Design review of a minibinder against a YchJ-like NTF2 domain

A tryptophan, set on a strand among phenylalanines and valines, was the most distinctive residue of the site. The target was a YchJ-like middle NTF2-like domain-containing protein from Pseudomonadota, and the binder was a helical minibinder of 71 residues. Nothing here was measured; every structure and every outcome was computed.

Target sequence: MSLAHCCGPLHGGEAAPDAERLMRSRYSAFVLGNVPYLLATWHRSQRPAELTLEAGAKWLGLDIRQHRVTGADTAEVEFVARFRVGGKAVRQHERSRFVRDDGRWFYVDGDVL

Starting binder: QRERRIRRDLRIINRLLREVRDPRIRRLLEQGREYLESGFLAGFEIFRAMHPRLQNAMARGSRRLDEEEAQ

At the start, the binder's third helix lay against target F30, V85 and V112, while binder R24 and R53 reached the acidic patch formed by target D109 and D111. Each mutant carried one or more swaps in the binder and was compared with the parent, meaning the best design up to that point.

1. F40P+I46F changed a loop phenylalanine that lay against target V85, K88 and V90, and a third-helix isoleucine that touched V85. The binder's predicted grip was thereby loosened, and the parent was kept. The mutant could not be placed reliably on the target. Proline may have distorted the loop, or the ring at 46 may have crowded the interface, but the two effects could not be separated.

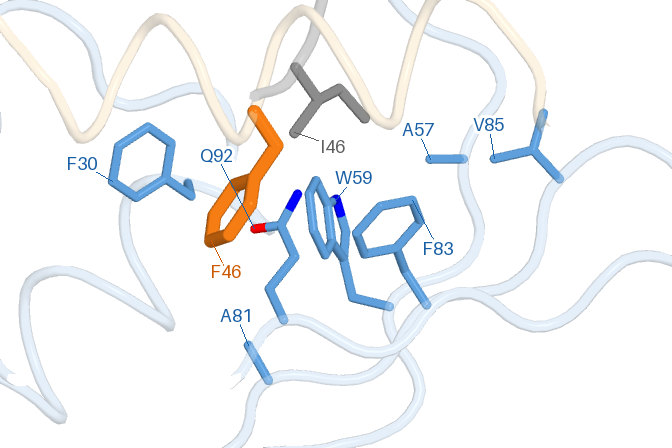
Binder swap I46F, with the old side chain in gray, the new one in orange, and target residues including W59, F83 and V85 in blue. Here and below, any dashes link polar atoms that lie close in one sampled model; the description keeps to bonds found in a majority of the models.

2. P52Y replaced the proline at the start of the fourth helix, which rested on target W42. The computed effect on binding was strongly unfavorable, and the swap was dropped. No dependable bound arrangement emerged. Proline suits both the first turn of a helix and the face of a tryptophan, and tyrosine was probably too large for the same space.

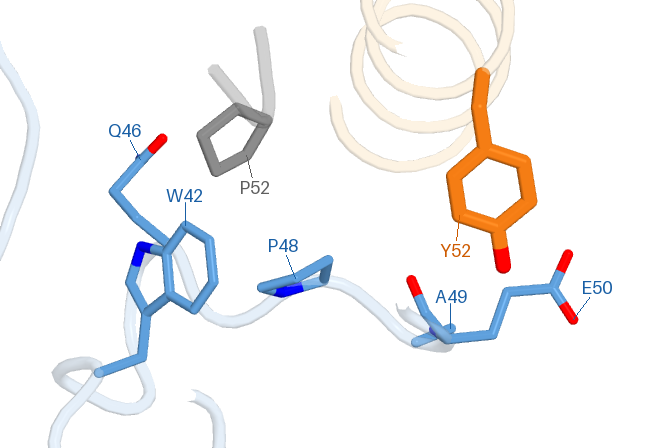
Binder swap P52Y beside target W42, Q46 and P48.

3. R24E+Y35M+R53M altered two arginines and a tyrosine. On the second helix, R24 formed a salt bridge with target D111 and Y35 touched target V90; on the fourth, R53 paired with target D109 and D111. The prediction was for a much worse binder, so the parent stood. The model settled on no clear placement. Losing both positive charges and adding a negative one beside the aspartates was a plausible cause.

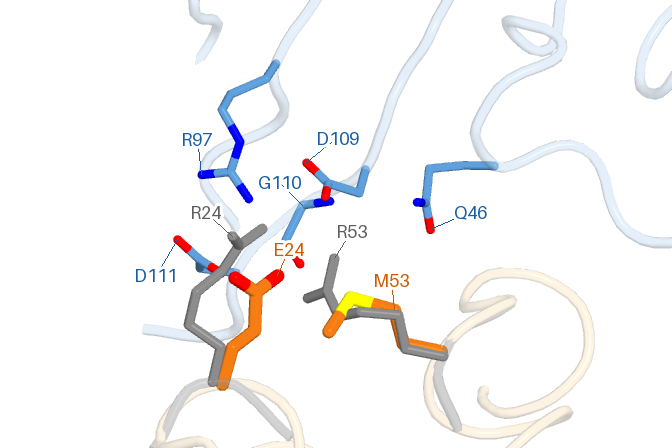
Binder swaps R24E and R53M near target R97, D109 and D111.

4. G43A added a methyl group in the third helix, where glycine had only grazed target V85 and V90. The modelled grip tightened, and this mutant became the parent. Alanine brushed the same valines just as lightly, so contacts did not explain the gain. Its greater preference for helical structure may have steadied the helix.

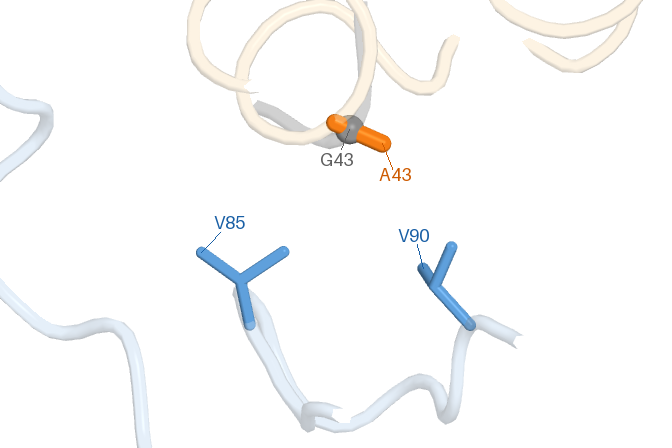
Binder swap G43A with target V85 and V90.

5. Y35F+I46A+H51M changed the tyrosine on target V90, an isoleucine now seated against target E54, W59, F83 and V85, and a loop histidine hydrogen-bonded to target E94. The predicted effect on binding was severely unfavorable, and the set was discarded. The mutant's position was too uncertain to assign contacts. Alanine may have left the aromatic patch poorly covered, although no swap was tested alone.

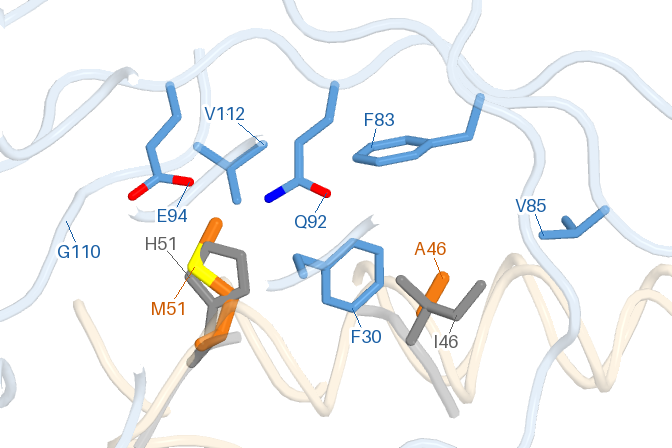
Binder swaps H51M and I46A among target F83, V85, E94 and G110.

6. A42G+H51M+Q55H replaced a third-helix alanine touching target E54 and V85, the histidine bonded to target E94, and a fourth-helix glutamine that just reached target P48. This was computed to be a better binder, and all three swaps were carried forward. M51 lay along target E94, G110 and D111, while H55 met target P48 and hydrogen-bonded to the backbone of E50. G42 made little contact. Elsewhere, binder L28, F47 and N56 picked up target V112, Q92 and the Q46 backbone respectively, and binder Y35 left target V90. The broader interface probably outweighed what was given up.

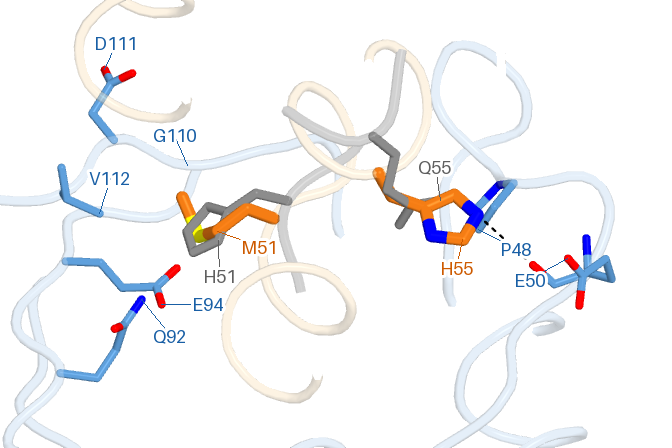
Binder swaps H51M and Q55H with target P48, E50, E94, G110 and D111.

7. G42M+E45G+M50V+N56I changed two residues at the edge of target E54, along with M50 and N56. Binder M50 nestled among target F30, W59, F79 and Q92, its backbone bonded to target Y107, and N56 bonded to the target Q46 backbone. The predicted hold weakened greatly, and the parent stayed. No credible complex was obtained. Valine, shorter than methionine and less suited to a helix, may have failed to fill the aromatic pocket, though any of the swaps could have contributed.

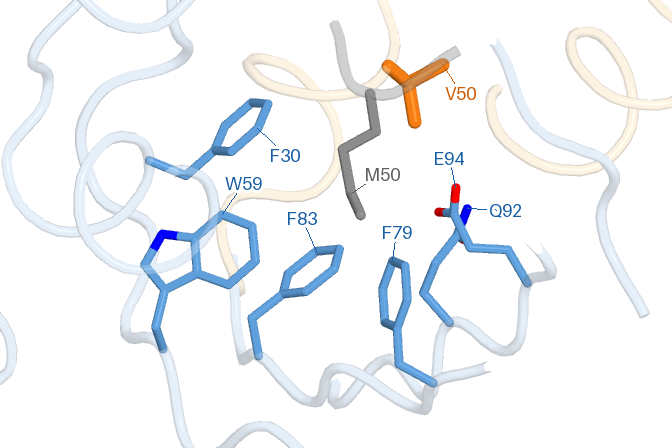
Binder swap M50V among target F30, W59, F79 and Q92.

8. E45R+I46V altered neighbors on the third helix: a glutamate that skimmed target E54, and the isoleucine on target E54, A57, W59, F83 and V85. The modelled effect on binding was favorable, making this the parent. R45 lay against target E54 and formed a salt bridge with it, while V46 kept E54, W59 and F83. Turning a like-charged pair into an attractive one was the likeliest benefit, but the valine's share was unknown.

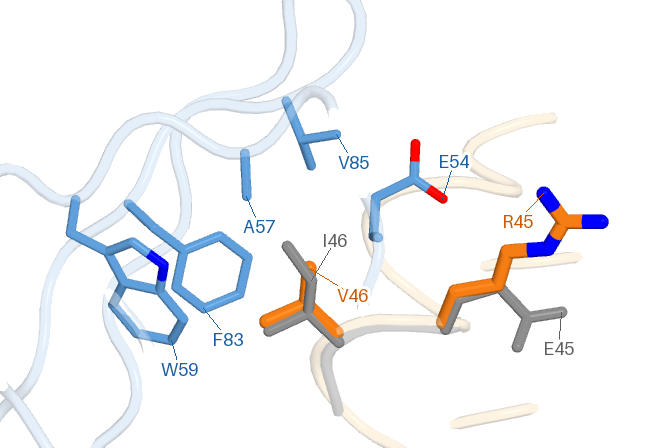
Binder swaps I46V and E45R beside target E54, W59 and F83.

9. F47L+R53L put leucines in place of a third-helix phenylalanine on target Q92 and V112 and the arginine paired with target D109. A far weaker binder was predicted, and neither swap was kept. L47 scarcely reached the ring's former partners, and L53 touched target D109 without a salt bridge. Lost packing and lost charge pairing probably both counted, even though binder M50 gained contact with target F79.

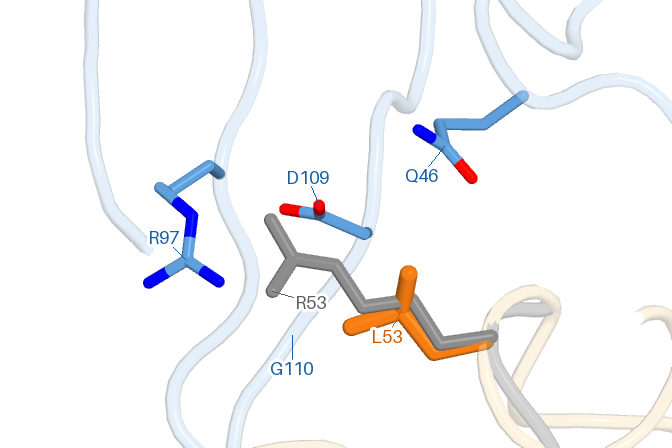
Binder swap R53L with target Q46, R97, D109 and G110.

10. N14R+Y35F+F40Q+L54V combined two positions without lasting target contact, 14 in the first helix and 54 in the fourth, with Y35 on target V90 and F40 on target K88. The computed grip grew firmer, and all four swaps passed into the parent. F35 and Q40 kept the same partners, and R14 and V54 still had none. Binder R53 lost its packing against target D109 but retained the salt bridge. These contacts did not account for the improvement.

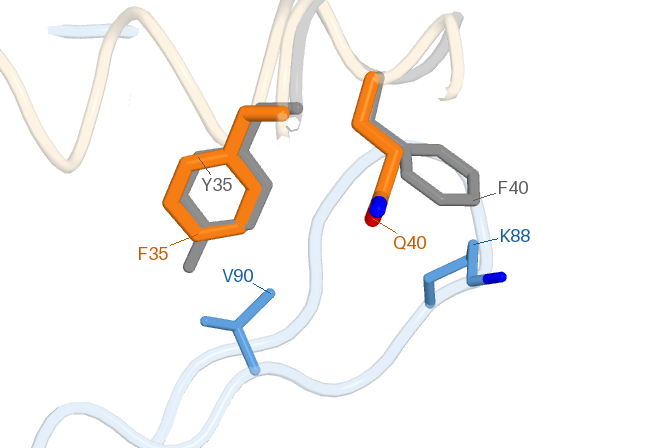
Binder swaps F40Q and Y35F beside target K88 and V90.

11. R53I removed the arginine that paired with target D109 while lying near the like charge of target R97. Its predicted effect on binding was strongly unfavorable, and the parent was retained. The binder shifted, bringing I53 onto target V112. Binder R24 gave up its salt bridge with target D111 and moved to target V112 and L113, and binder E34 paired with target K88. The arginine at 53 apparently helped hold the binder in register, which mattered more than any repulsion from target R97.

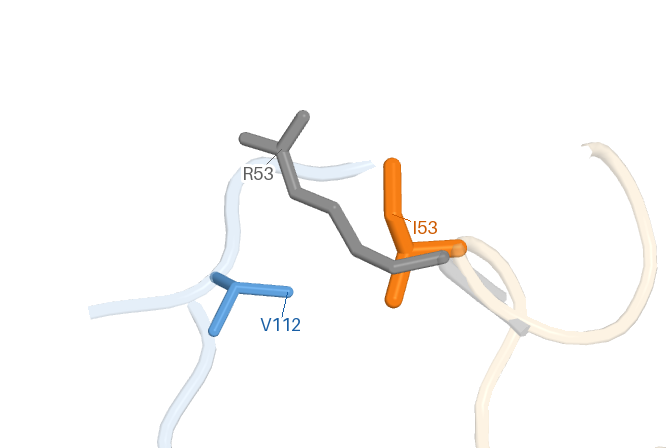
Binder swap R53I with target V112.

12. M51D placed an acid in the loop where methionine covered target E94, G110 and D111. The mutant was expected to bind far worse and was set aside. D51 lost that packing and sat close to the negative charge of target E94. Repulsion and the cost of partly burying a carboxylate were the likely causes, and added contacts from binder R53 to target D109, G110 and D111 did not compensate.

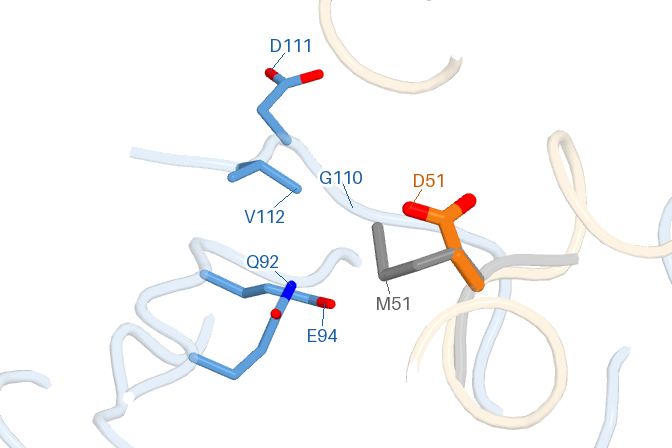
Binder swap M51D near target E94, G110 and D111.

13. R24G+R45E+F47L+A49G changed the arginine bridging target D109 and D111, the arginine paired with target E54, and the phenylalanine on target Q92 and V112. The fourth residue, a third-helix alanine, lightly touched target F30, W42 and L51 through L53. The modelled grip loosened sharply, leaving the parent in place. No trustworthy placement was found. The removal of salt bridges and the addition of flexible glycines could each have contributed.

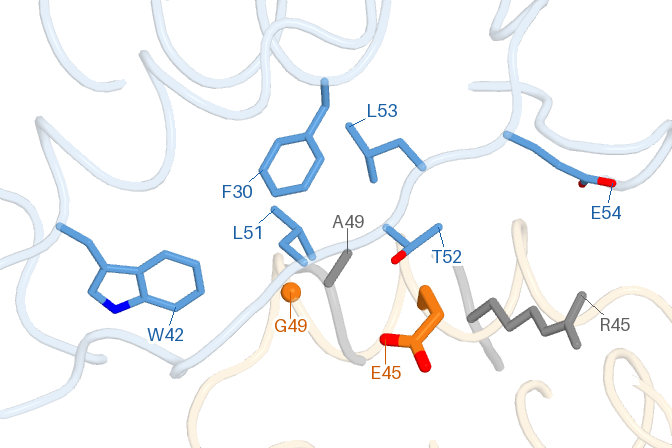
Binder swaps A49G and R45E with target F30, W42, L53 and E54.

14. M51H+H55Q restored two starting residues, replacing the methionine on target E94, G110 and D111 and the histidine on target P48 and E50. The computed effect on binding was unfavorable, so the parent kept M51 and H55. H51 hydrogen-bonded to target E94 and Q55 to the target E50 backbone, but neither preserved the packing. Binder R27 and L28 also lost target V112, and binder R45 lost its salt bridge. For this pair of positions, hydrogen bonds alone seemed a poor substitute for close packing.

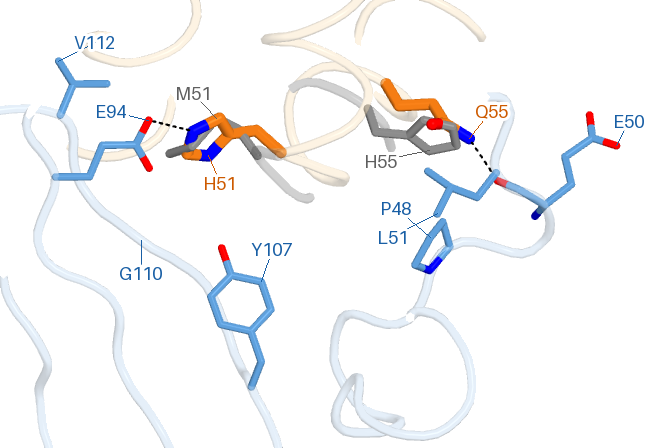
Binder swaps M51H and H55Q with target P48, E50, E94 and G110.

15. R27F replaced a second-helix arginine that hydrogen-bonded to the backbone of target V112. The prediction marked it as a worse binder, and it was not adopted. F27 leaned on target V112, as binder M51 now did too, but the ring could not supply the hydrogen bond. Near the end of the target chain, a polar bond to the backbone was probably worth more than extra nonpolar contact.

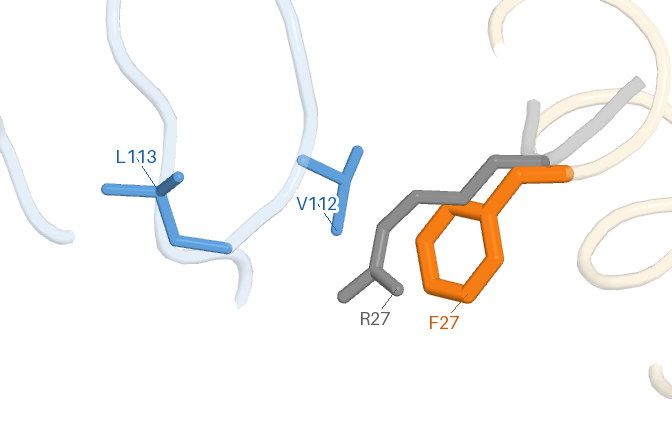
Binder swap R27F beside target V112 and L113.

16. G42W put the largest side chain where glycine had made only glancing contact with target E54 and V85. The predicted grip was much weakened, and glycine stayed. The new tryptophan pressed on target E54 and the binder moved, breaking the links from binder R24 to target D111 and from binder R27 to the target V112 backbone. Fresh contacts, such as binder I25 on target V112, did not make up the loss. There was probably too little room for the ring in the parent's arrangement.

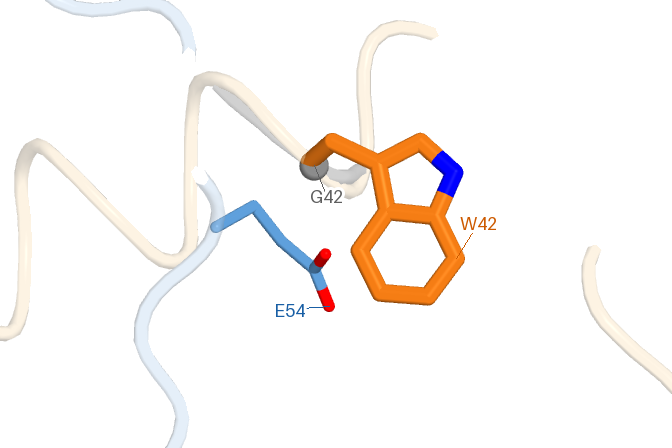
Binder swap G42W with target E54.

17. R24Q+M51H+N56M altered the arginine paired with target D109 and D111, the methionine over target E94, G110 and D111, and the asparagine bonded to the target Q46 backbone. The modelled effect on binding was heavily unfavorable, and the parent was unchanged. Q24 hardly reached target D111, and M56 only skimmed target Q46 and P48. H51 touched and hydrogen-bonded to target E94, while binder V46 and M50 both came away from target W59. The damage probably reflected several losses together.

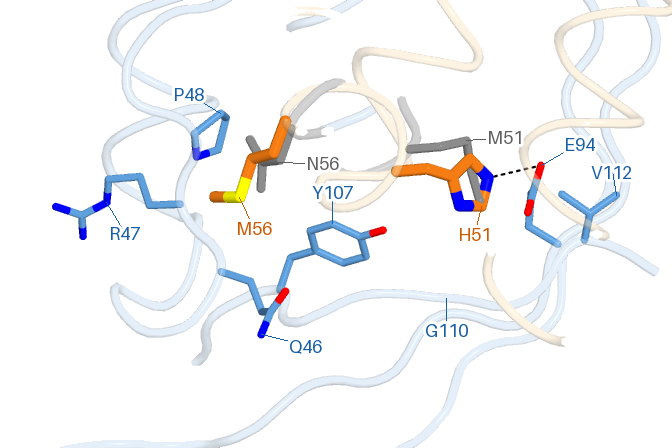
Binder swaps M51H and N56M with target Q46, P48, E94 and G110.

18. R24Y+R53K+H55F replaced both arginines at the target's aspartate pair and the histidine on target P48 and E50. By prediction this was a far poorer binder, and none of the swaps was retained. Y24 lay on target D109 and G110 and bonded to the G110 backbone. K53 turned to target Q46, and F55 made only faint contact with target E50 and T52. Losing the salt bridges was a likely cause; in this combination, lysine's charge was not enough to keep position 53 on target D109.

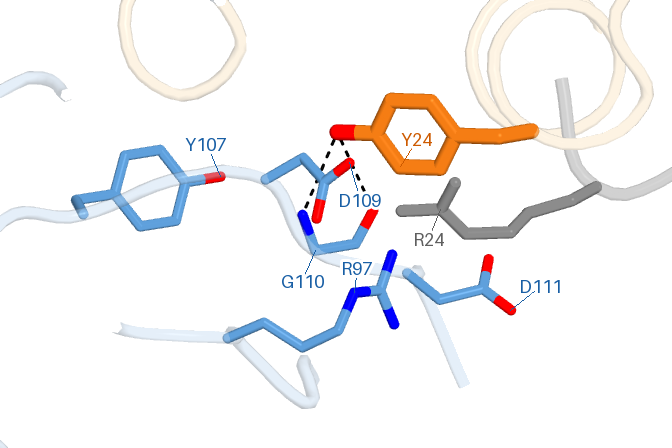
Binder swap R24Y near target R97, D109, G110 and D111.

19. R53P put proline early in the fourth helix, in place of the arginine paired with target D109. The computed grip slackened greatly, and the parent was kept. As with isoleucine, the binder slid so that residue 53 met target V112, while binder R24 lost its bridge to target D111 and binder R27 its backbone bond. Such similar results from different side chains pointed to the missing arginine more than to anything peculiar to proline.

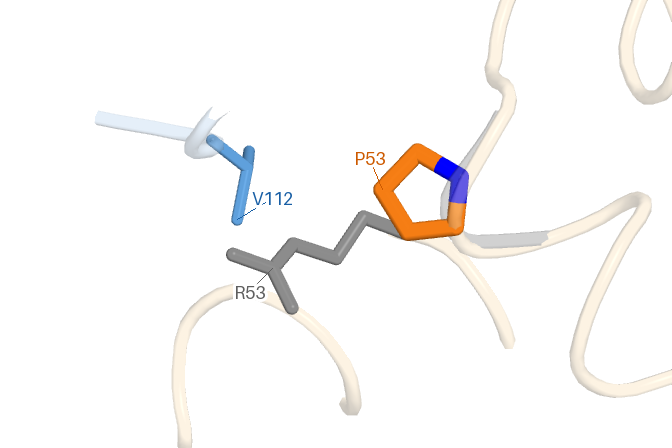
Binder swap R53P with target V112.

The best design overall was mutant 10, which carried N14R+Y35F+F40Q+A42G+G43A+E45R+I46V+H51M+L54V+Q55H relative to the start. It was predicted to bind far better than the starting design, and its interface was modelled with confidence.

Final binder: QRERRIRRDLRIIRRLLREVRDPRIRRLLEQGREFLESGQLGAFRVFRAMMPRVHNAMARGSRRLDEEEAQ

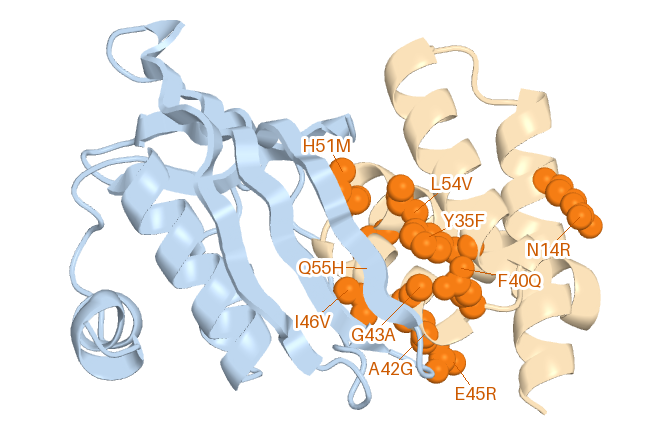
The whole final complex, with the target in pale blue, the binder in pale orange, and side chains that differ from the start as orange spheres.

The predictions favored a nonpolar center on the binder's third helix and the turn after it. Binder V46 covered target W59 and F83, M50 reached target F30 and W59, and F47 lay on target Q92 and V112, although these three positions were only changed alongside others. Single swaps supported keeping methionine at 51, across target E94, G110 and D111, and the compact proline at 52, against target W42. Small residues suited binder positions 42 and 43, with alanine preferred to glycine at 43.

Around that center, the predictions favored arginines facing the target's acids: binder R53 at D109, R24 at D109 and D111, and R45 at E54. The evidence was most direct for R53. They also favored side chains able to hydrogen-bond to the target backbone, with binder R27 at V112 and, less certainly, H55 at E50 and N56 at Q46. The changes they most clearly disfavored were a nonpolar residue at 53, an acid at 51, and a bulky ring at 42 or 52. Several such mutants gained new contacts and were still predicted to bind far worse.